User: The target is a DUF538 family protein from Mesangiospermae.

Target sequence: MADKKEGGIVKKGHEEGIKMAVSILEEFGLPLGLLPLEDVIEVGFVRSSGYMWIHQKKKVEHNFKMISKLVSYDSEITGYVSKKLIKKLKGVKAKELMLWPPVSEIIVDDTPTGKIHFKSLAGITKTFPVEAFAAGQ

Starting binder: MTAKEMIDLAFKKAKENKDNEYVYSFYYAVIMYFREYLESGGNEKLLKKIIKKIKKLAKKLLN

Here is the predicted structure of the unmutated complex.
């Protein structure tokens, strides 16, 4: 009877939620613009497992201008965060060929490559420069 | 069926299954693999690898 959220730290509201999401990204070596959240209701994190959940008021579609890539972020986003890695990601889709394949894994290479990889549920991988996802992009 | 016909079918199947991430992702992969085959100029060794990957993926994602 394992509740994924058990033992988690929860921040409610936009300011506290964004602050926690950015803090998690920074701690685990992930680009700070990776999760362009809007109107955040809640962010939670279970340190022992790396389980993260995000609840925002509505779906967000964001264009990463450097790479002209449209990515959607559902009102509910979950995943398991560890060093330079998010696994079992849910609620994120990256537009490709007029389809919206779900992103299941995000991987940042160890320096010096400067690359980040978006892996679909079926294993199709797309690679981009990490700076495309910097804060403010 | 030609590669182009497989791609068209896979687009149709993906759109019909928007609410099933596993089926949707399977057909997305089919599209990407057959595009790779076409871009290779119809490389037959690549096609054999693609068919093998698709069968394995179907077992994993479609039950």
């Amino acid at each position: 009877m394992a509740d994924k959220k058990e033992g988690g730290i929860v921040k409610k509201g936009h300011e506290e939620g964004i602050k926690m999401a950015v803090s998690i990204l920074e701690e685990f070596g992930l680009p700070l613009g990776l999760l362009p959240l809007e109107d955040v209701i809640e962010v939670g994190f279970v340190r022992s497992s790396g389980y993260m959940w995000i609840h925002q008021k509505k779906k967000v579609e964001h264009n990463f201008k450097m790479i002209s890539k449209l990515v959607s972020y559902d009102s509910e986003i979950t995943g398991y965060v560890s060093k330079k890695l998010i696994k079992k990601l849910k609620g994120v889709k990256a537009k490709e060929l007029m389809l919206w394949p779900p992103v299941s894994e995000i991987i940042v290479d160890d320096t010096p490559t400067g690359k980040i990889h978006f892996k679909s549920l079926a294993g199709i991988t797309k690679t981009f420069p990490v700076e495309a996802f910097a804060a403010g992009q | 069926m030609t590669a182009k016909e497989m791609i068209d079918l896979a687009f149709k199947k993906a759109k019909e299954n928007k609410d099933n991430e596993y089926v949707y992702s399977f057909y997305y992969a089919v599209i990407m693999y057959f595009r790779e085959y076409l871009e290779s100029g119809g490389n037959e060794k690549l096609l054999k690898k693609i068919i093998k990957k698709i069968k394995k993926l179907a077992k994993k994602l479609l039950n």

Everything said here about structure and binding comes from computed predictions, not measurements.

What does Y24K+R35E+L57F do to the binder?

Advisor: It is expected to hurt badly, and no reliable complex emerges. Binder Y24, on helix 2, originally lies against target loop residues L99, W100 and P101 and hydrogen-bonds to the W100 backbone. Losing that ring may matter, though the swaps also disturb binder contacts with target L97 and A122.

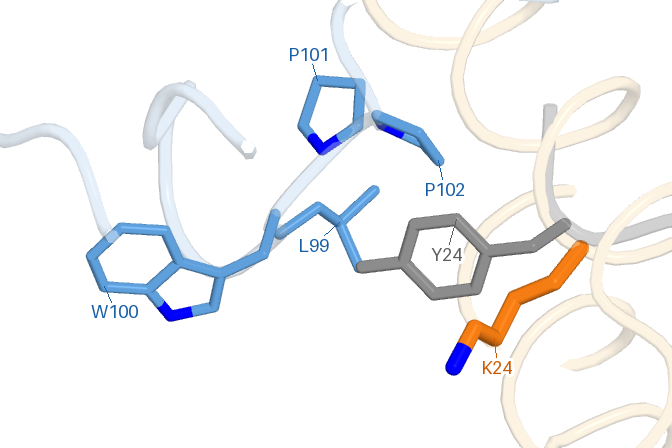
Y24K beside target L99, W100, P101 and P102, with the old side chain gray, the new one orange and the target blue. These views use one predicted model apiece and draw its polar contacts as dashes; the description keeps to bonds found in a majority of the models.

User: What about A29V+Y33L+R35Y?

Advisor: Predicted affinity is much lower. Binder V29 still touches I124 on a target strand, and Y35 still meets target L97. But the shorter L33 loses I124, and binder Y24 and Y28 lose target P101 and S120, suggesting a poorer fit along helix 2.

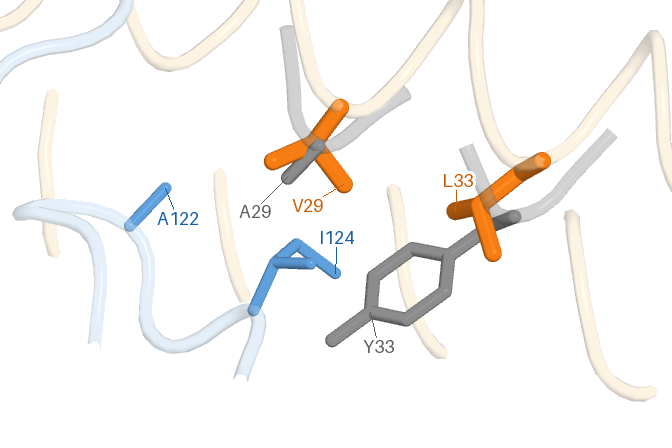
A29V and Y33L near target A122 and I124.

User: And F11I+A29L+R35Y?

Advisor: This scores far below the start. On binder helix 1, I11 gives up the phenylalanine's contacts with target L97 and L99. Binder L29 adds target A122, but Y33 loses target I124. A larger residue at 29 may shift the helix, although that swap is not isolated.

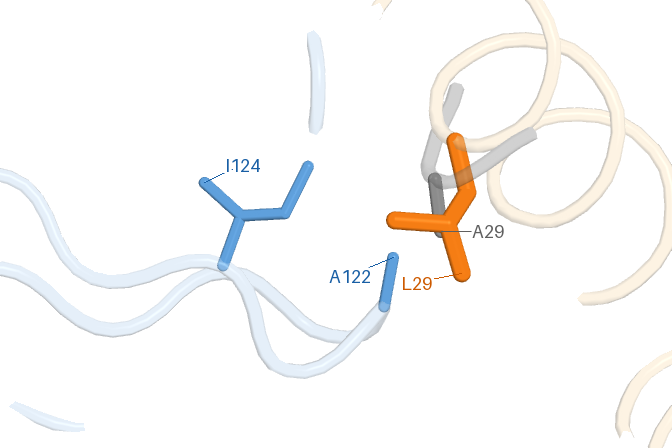
A29L with target A122 and I124.

User: How does E21Y+Y28Q+Y33W fare?

Advisor: It is predicted to be severely damaging, with no trustworthy binding arrangement. Binder Y28 originally spans target E96, P101, S120 and I124. Polar glutamine plausibly covers that patch poorly, but the bulkier residues at 21 and 33 could also contribute.

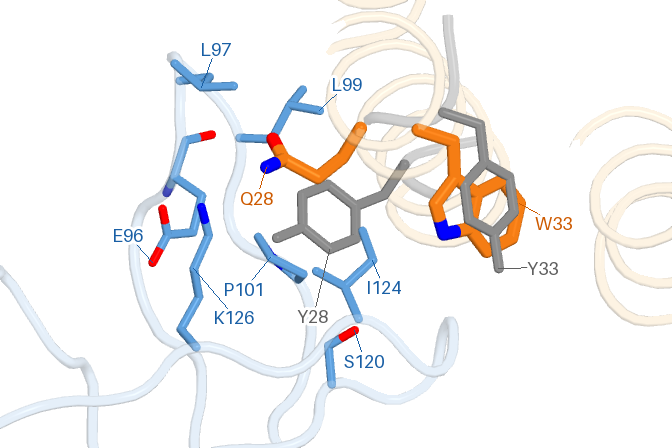
Y28Q and Y33W amid target residues including E96, P101, S120 and I124.

User: What happens with F11K+M32I+R35L?

Advisor: The variant scores below the start. Binder I32 and L35 keep their respective target partners, I124 and L97. Binder K11 only grazes L97, where phenylalanine covered both L97 and L99, and a charge probably suits these leucines less well. Binder K15 picks up L99, while Y22 loses target L121.

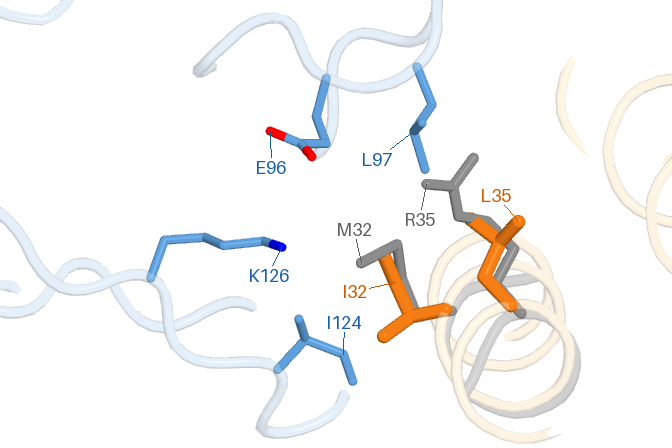
M32I and R35L by target E96, L97, I124 and K126.

User: What about Y28F+M32F+L57I?

Advisor: These swaps are expected to help, making this the best design so far. Binder F28 loses target S120 but gains L97 and L99, and F32 bridges L97 and I124, where methionine reached only I124. Binder I31 joins in on both leucines, while I57 on helix 3 eases away from target A122. Better coverage of the greasy loop is a likely explanation, though no swap earns the credit alone.

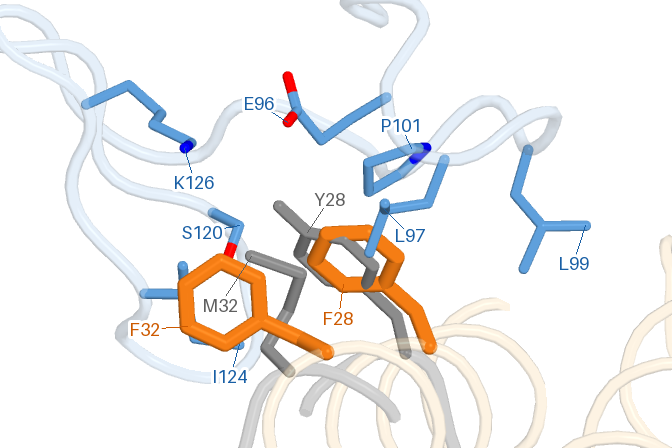
Y28F and M32F against target residues including L97, L99, P101 and I124.

User: Building on that, what does I31V+F32Y+R35F do?

Advisor: Predicted affinity is higher, so this becomes the best design so far. All three positions keep their target partners: L97 and L99 for binder V31, L97 and I124 for Y32, and L97 for F35. Binder F28 loses L97. Phenylalanine may suit that leucine better than charged arginine does, but the contacts alone don't explain the gain.

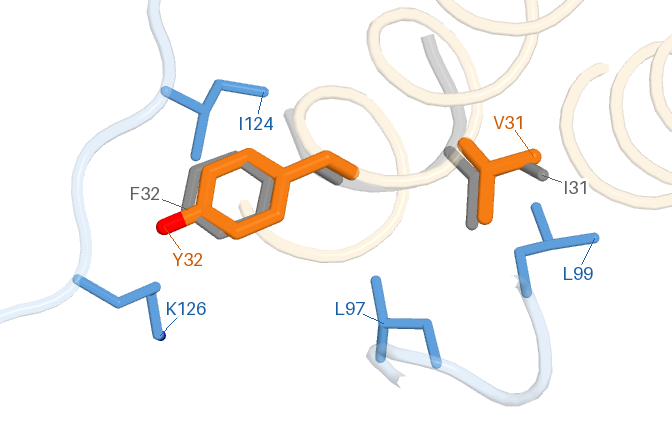
F32Y and I31V next to target L97, L99, I124 and K126.

User: And F28Y+V31I+I57L?

Advisor: Restoring these starting residues is expected to hurt. Binder Y28 touches the same target residues as F28, and L57 sits more firmly on target A122, but I31 loses target L99. That loss, or the added hydroxyl at 28 in a largely nonpolar patch, could be responsible.

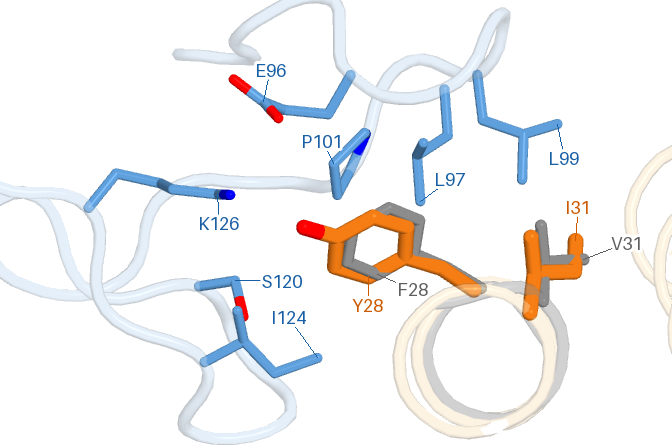
F28Y and V31I facing target residues including E96, L97, L99 and P101.

User: How about Y32W+I57L+L61V?

Advisor: It scores below the best design so far. Binder W32 retains target L97 and I124 and also reaches K126, while L57 only brushes target A122. The shorter V61 on helix 3 loses A122, which may outweigh anything the larger ring offers.

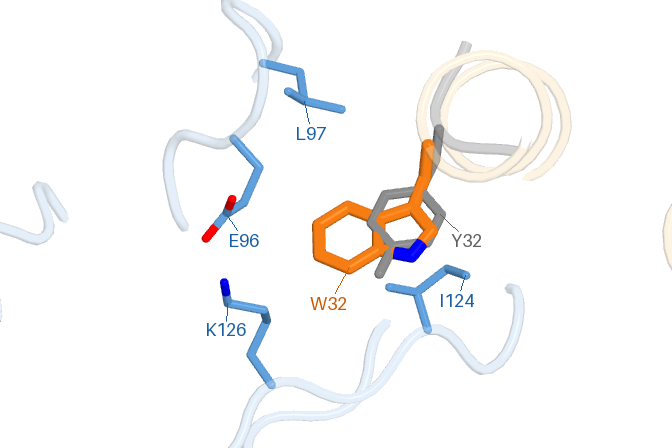
Y32W with target E96, L97, I124 and K126.

User: What comes of F35L+S40A+L61I?

Advisor: Predicted affinity is lower. Binder L35 and I61 still meet target L97 and A122 respectively, and position 40 has no stable target contact either way. Binder V31 loses target L99, so the smaller residue at 35 may support the loop contacts less well.

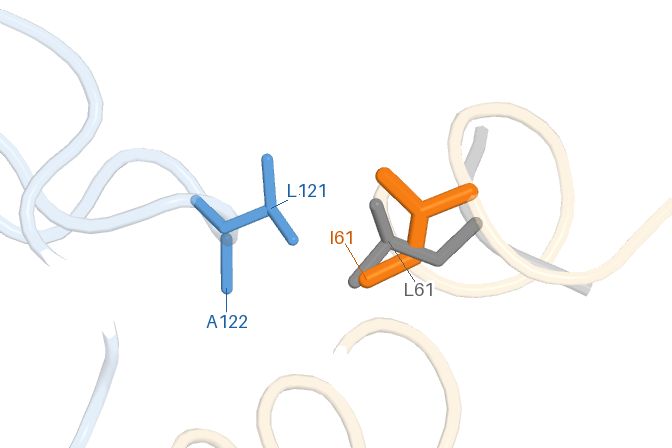
L61I beside target L121 and A122.

User: What about Y22K+Y32I+I57L?

Advisor: The combination is predicted to be very damaging. Binder K22 only skims target L121, which tyrosine rested against. Binder I32 keeps target L97 and I124, but its neighbor V31 loses both L97 and L99. A firmer contact between binder L57 and target A122 apparently cannot compensate.

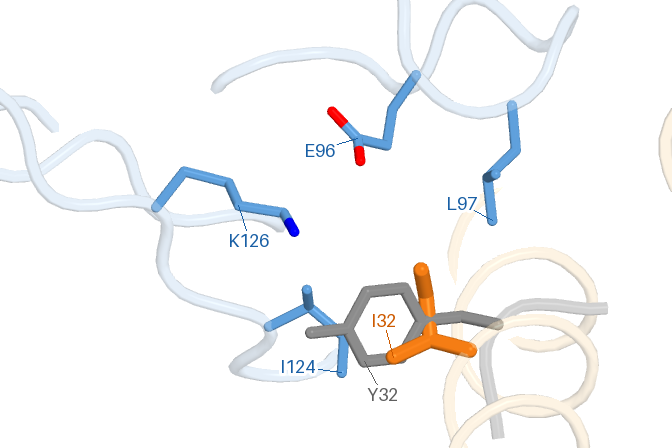
Y32I near target E96, L97, I124 and K126.

User: And Y24H+S25F+Y32R?

Advisor: This scores far below the best design so far and yields no dependable pose. It replaces the binder tyrosine that hydrogen-bonds to target W100, adds bulk where small S25 meets target L121, and puts a charge at the position bridging target L97 and I124. Any of these could disrupt docking.

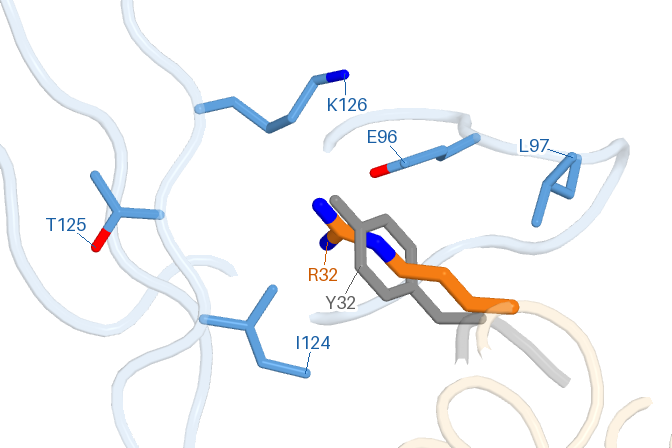
Y32R among target residues including L97, I124 and K126.

User: What does A14L+E21V+L61E do?

Advisor: It is expected to hurt considerably. Binder V21 keeps target L121 and gains P102, but cannot form the glutamate's salt bridge with target K90. Charged E61 makes only glancing contact with target L121 and A122. Binder L14 still meets target L99, while Y24 loses it, perhaps through crowding.

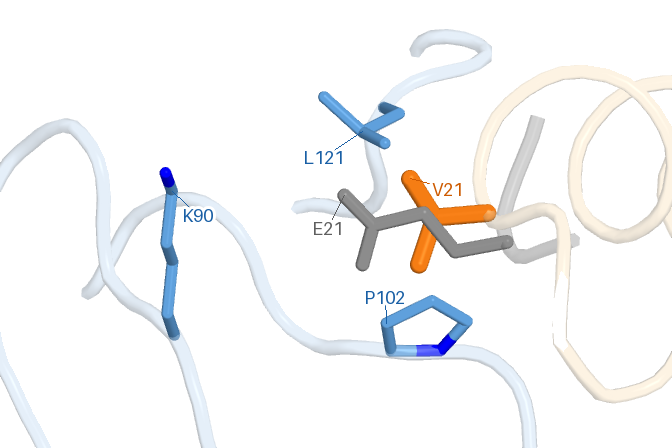
E21V with target K90, P102 and L121.

User: How does Y22K+F28Y+Y32I compare?

Advisor: Predicted affinity is lower than for the best design so far. Binder K22 again has little hold on target L121, Y28 keeps the phenylalanine's partners, and I32 adds target E96. Binder A14 loses target L99 and V31 loses L97. Both variants with I32 loosen V31, hinting that a ring at 32 helps seat its neighbor, though both also carry K22.

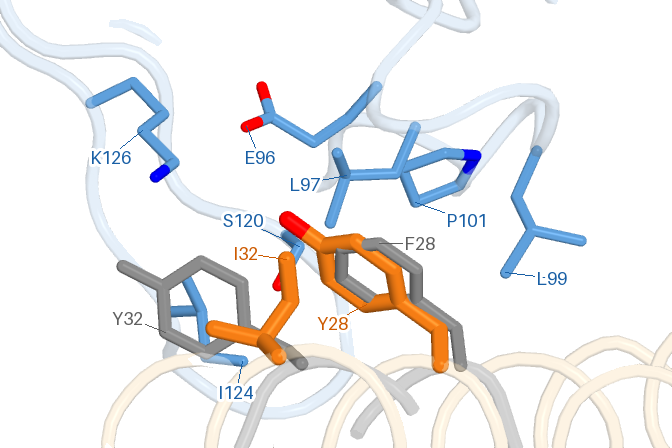
F28Y and Y32I opposite target residues including E96, L97, P101 and I124.

User: What about Y22E+Y33H+K60R?

Advisor: It is predicted to be tolerated, scoring about the same, and the best design so far stays. Binder E22 and H33 have weaker contact with target L121 and I124 than the tyrosines did. Binder R60 hydrogen-bonds to the backbone of target L121 and A122, where lysine only grazed L121. The gains and losses may cancel.

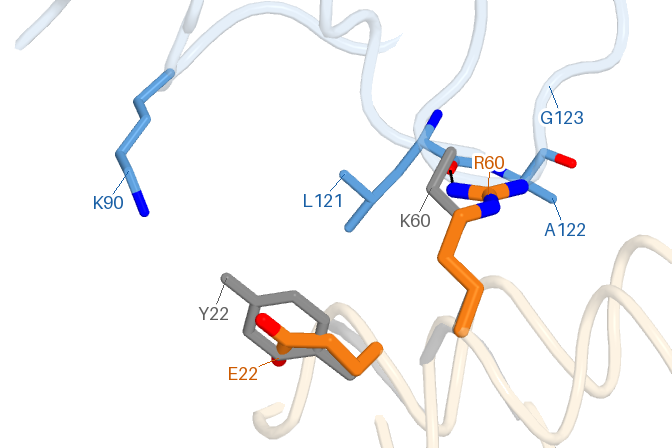
K60R and Y22E by target K90, L121, A122 and G123.

User: And E21I+Y24E+L61E?

Advisor: Predicted affinity is far lower, and no credible complex forms. The binder gives up the residue that pairs with target K90, the ring against target L99 and W100, and the leucine on target A122. The new glutamates probably suit those nonpolar surfaces poorly.

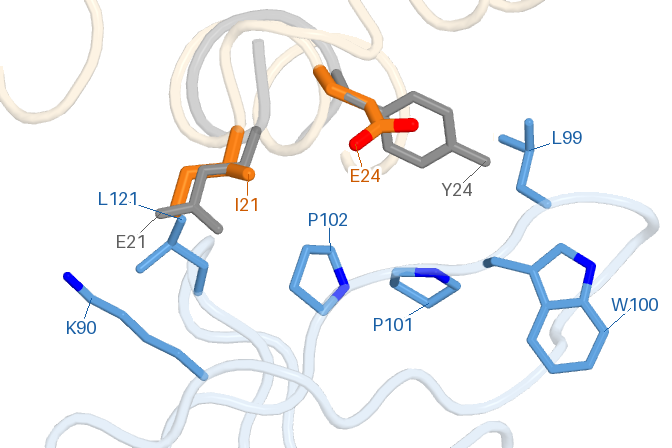
E21I and Y24E near target residues including K90, L99, W100 and L121.

User: Which design is best overall, and what does this target want?

Advisor: The best carries Y28F+I31V+M32Y+R35F+L57I relative to the start. It scores far above the starting binder, with a confidently predicted interface.

Its sequence: MTAKEMIDLAFKKAKENKDNEYVYSFYFAVVYYFFEYLESGGNEKLLKKIIKKIKKIAKKLLN

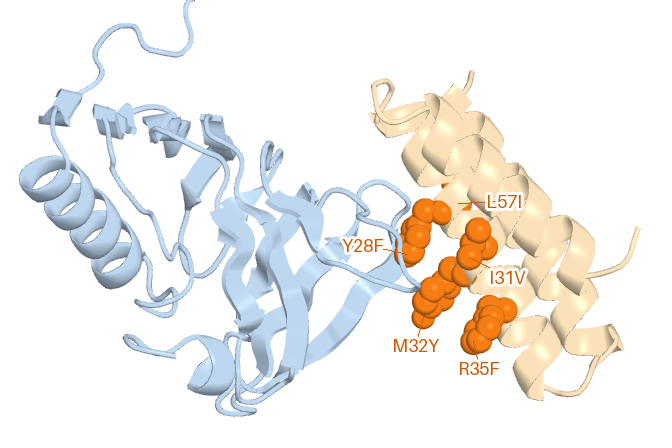
The whole final complex, with the target pale blue, the binder pale orange and side chains that differ from the start as orange spheres.

The predictions favor a largely nonpolar, aromatic face on binder helix 2, covering the target's L97 to P101 loop and I124. That means phenylalanine at 28 and 35, compact valine at 31 and tyrosine at 32, with Y33 also resting on I124. Binder Y24 supplies both a ring and a hydrogen bond to the target W100 backbone, and every variant replacing it loses a reliable pose.

Around this core, the predictions favor binder F11 and small A14 against target L99, E21 paired with target K90, and leucine at 61 against target A122. Binder positions 22 and 33 appear more flexible, at least alongside R60.

They disfavor charges at binder positions 11, 24, 32 and 61, added bulk at 14, 25 and 29, and a return to leucine at 57. Because the swaps always come in groups, each of these preferences is an inference.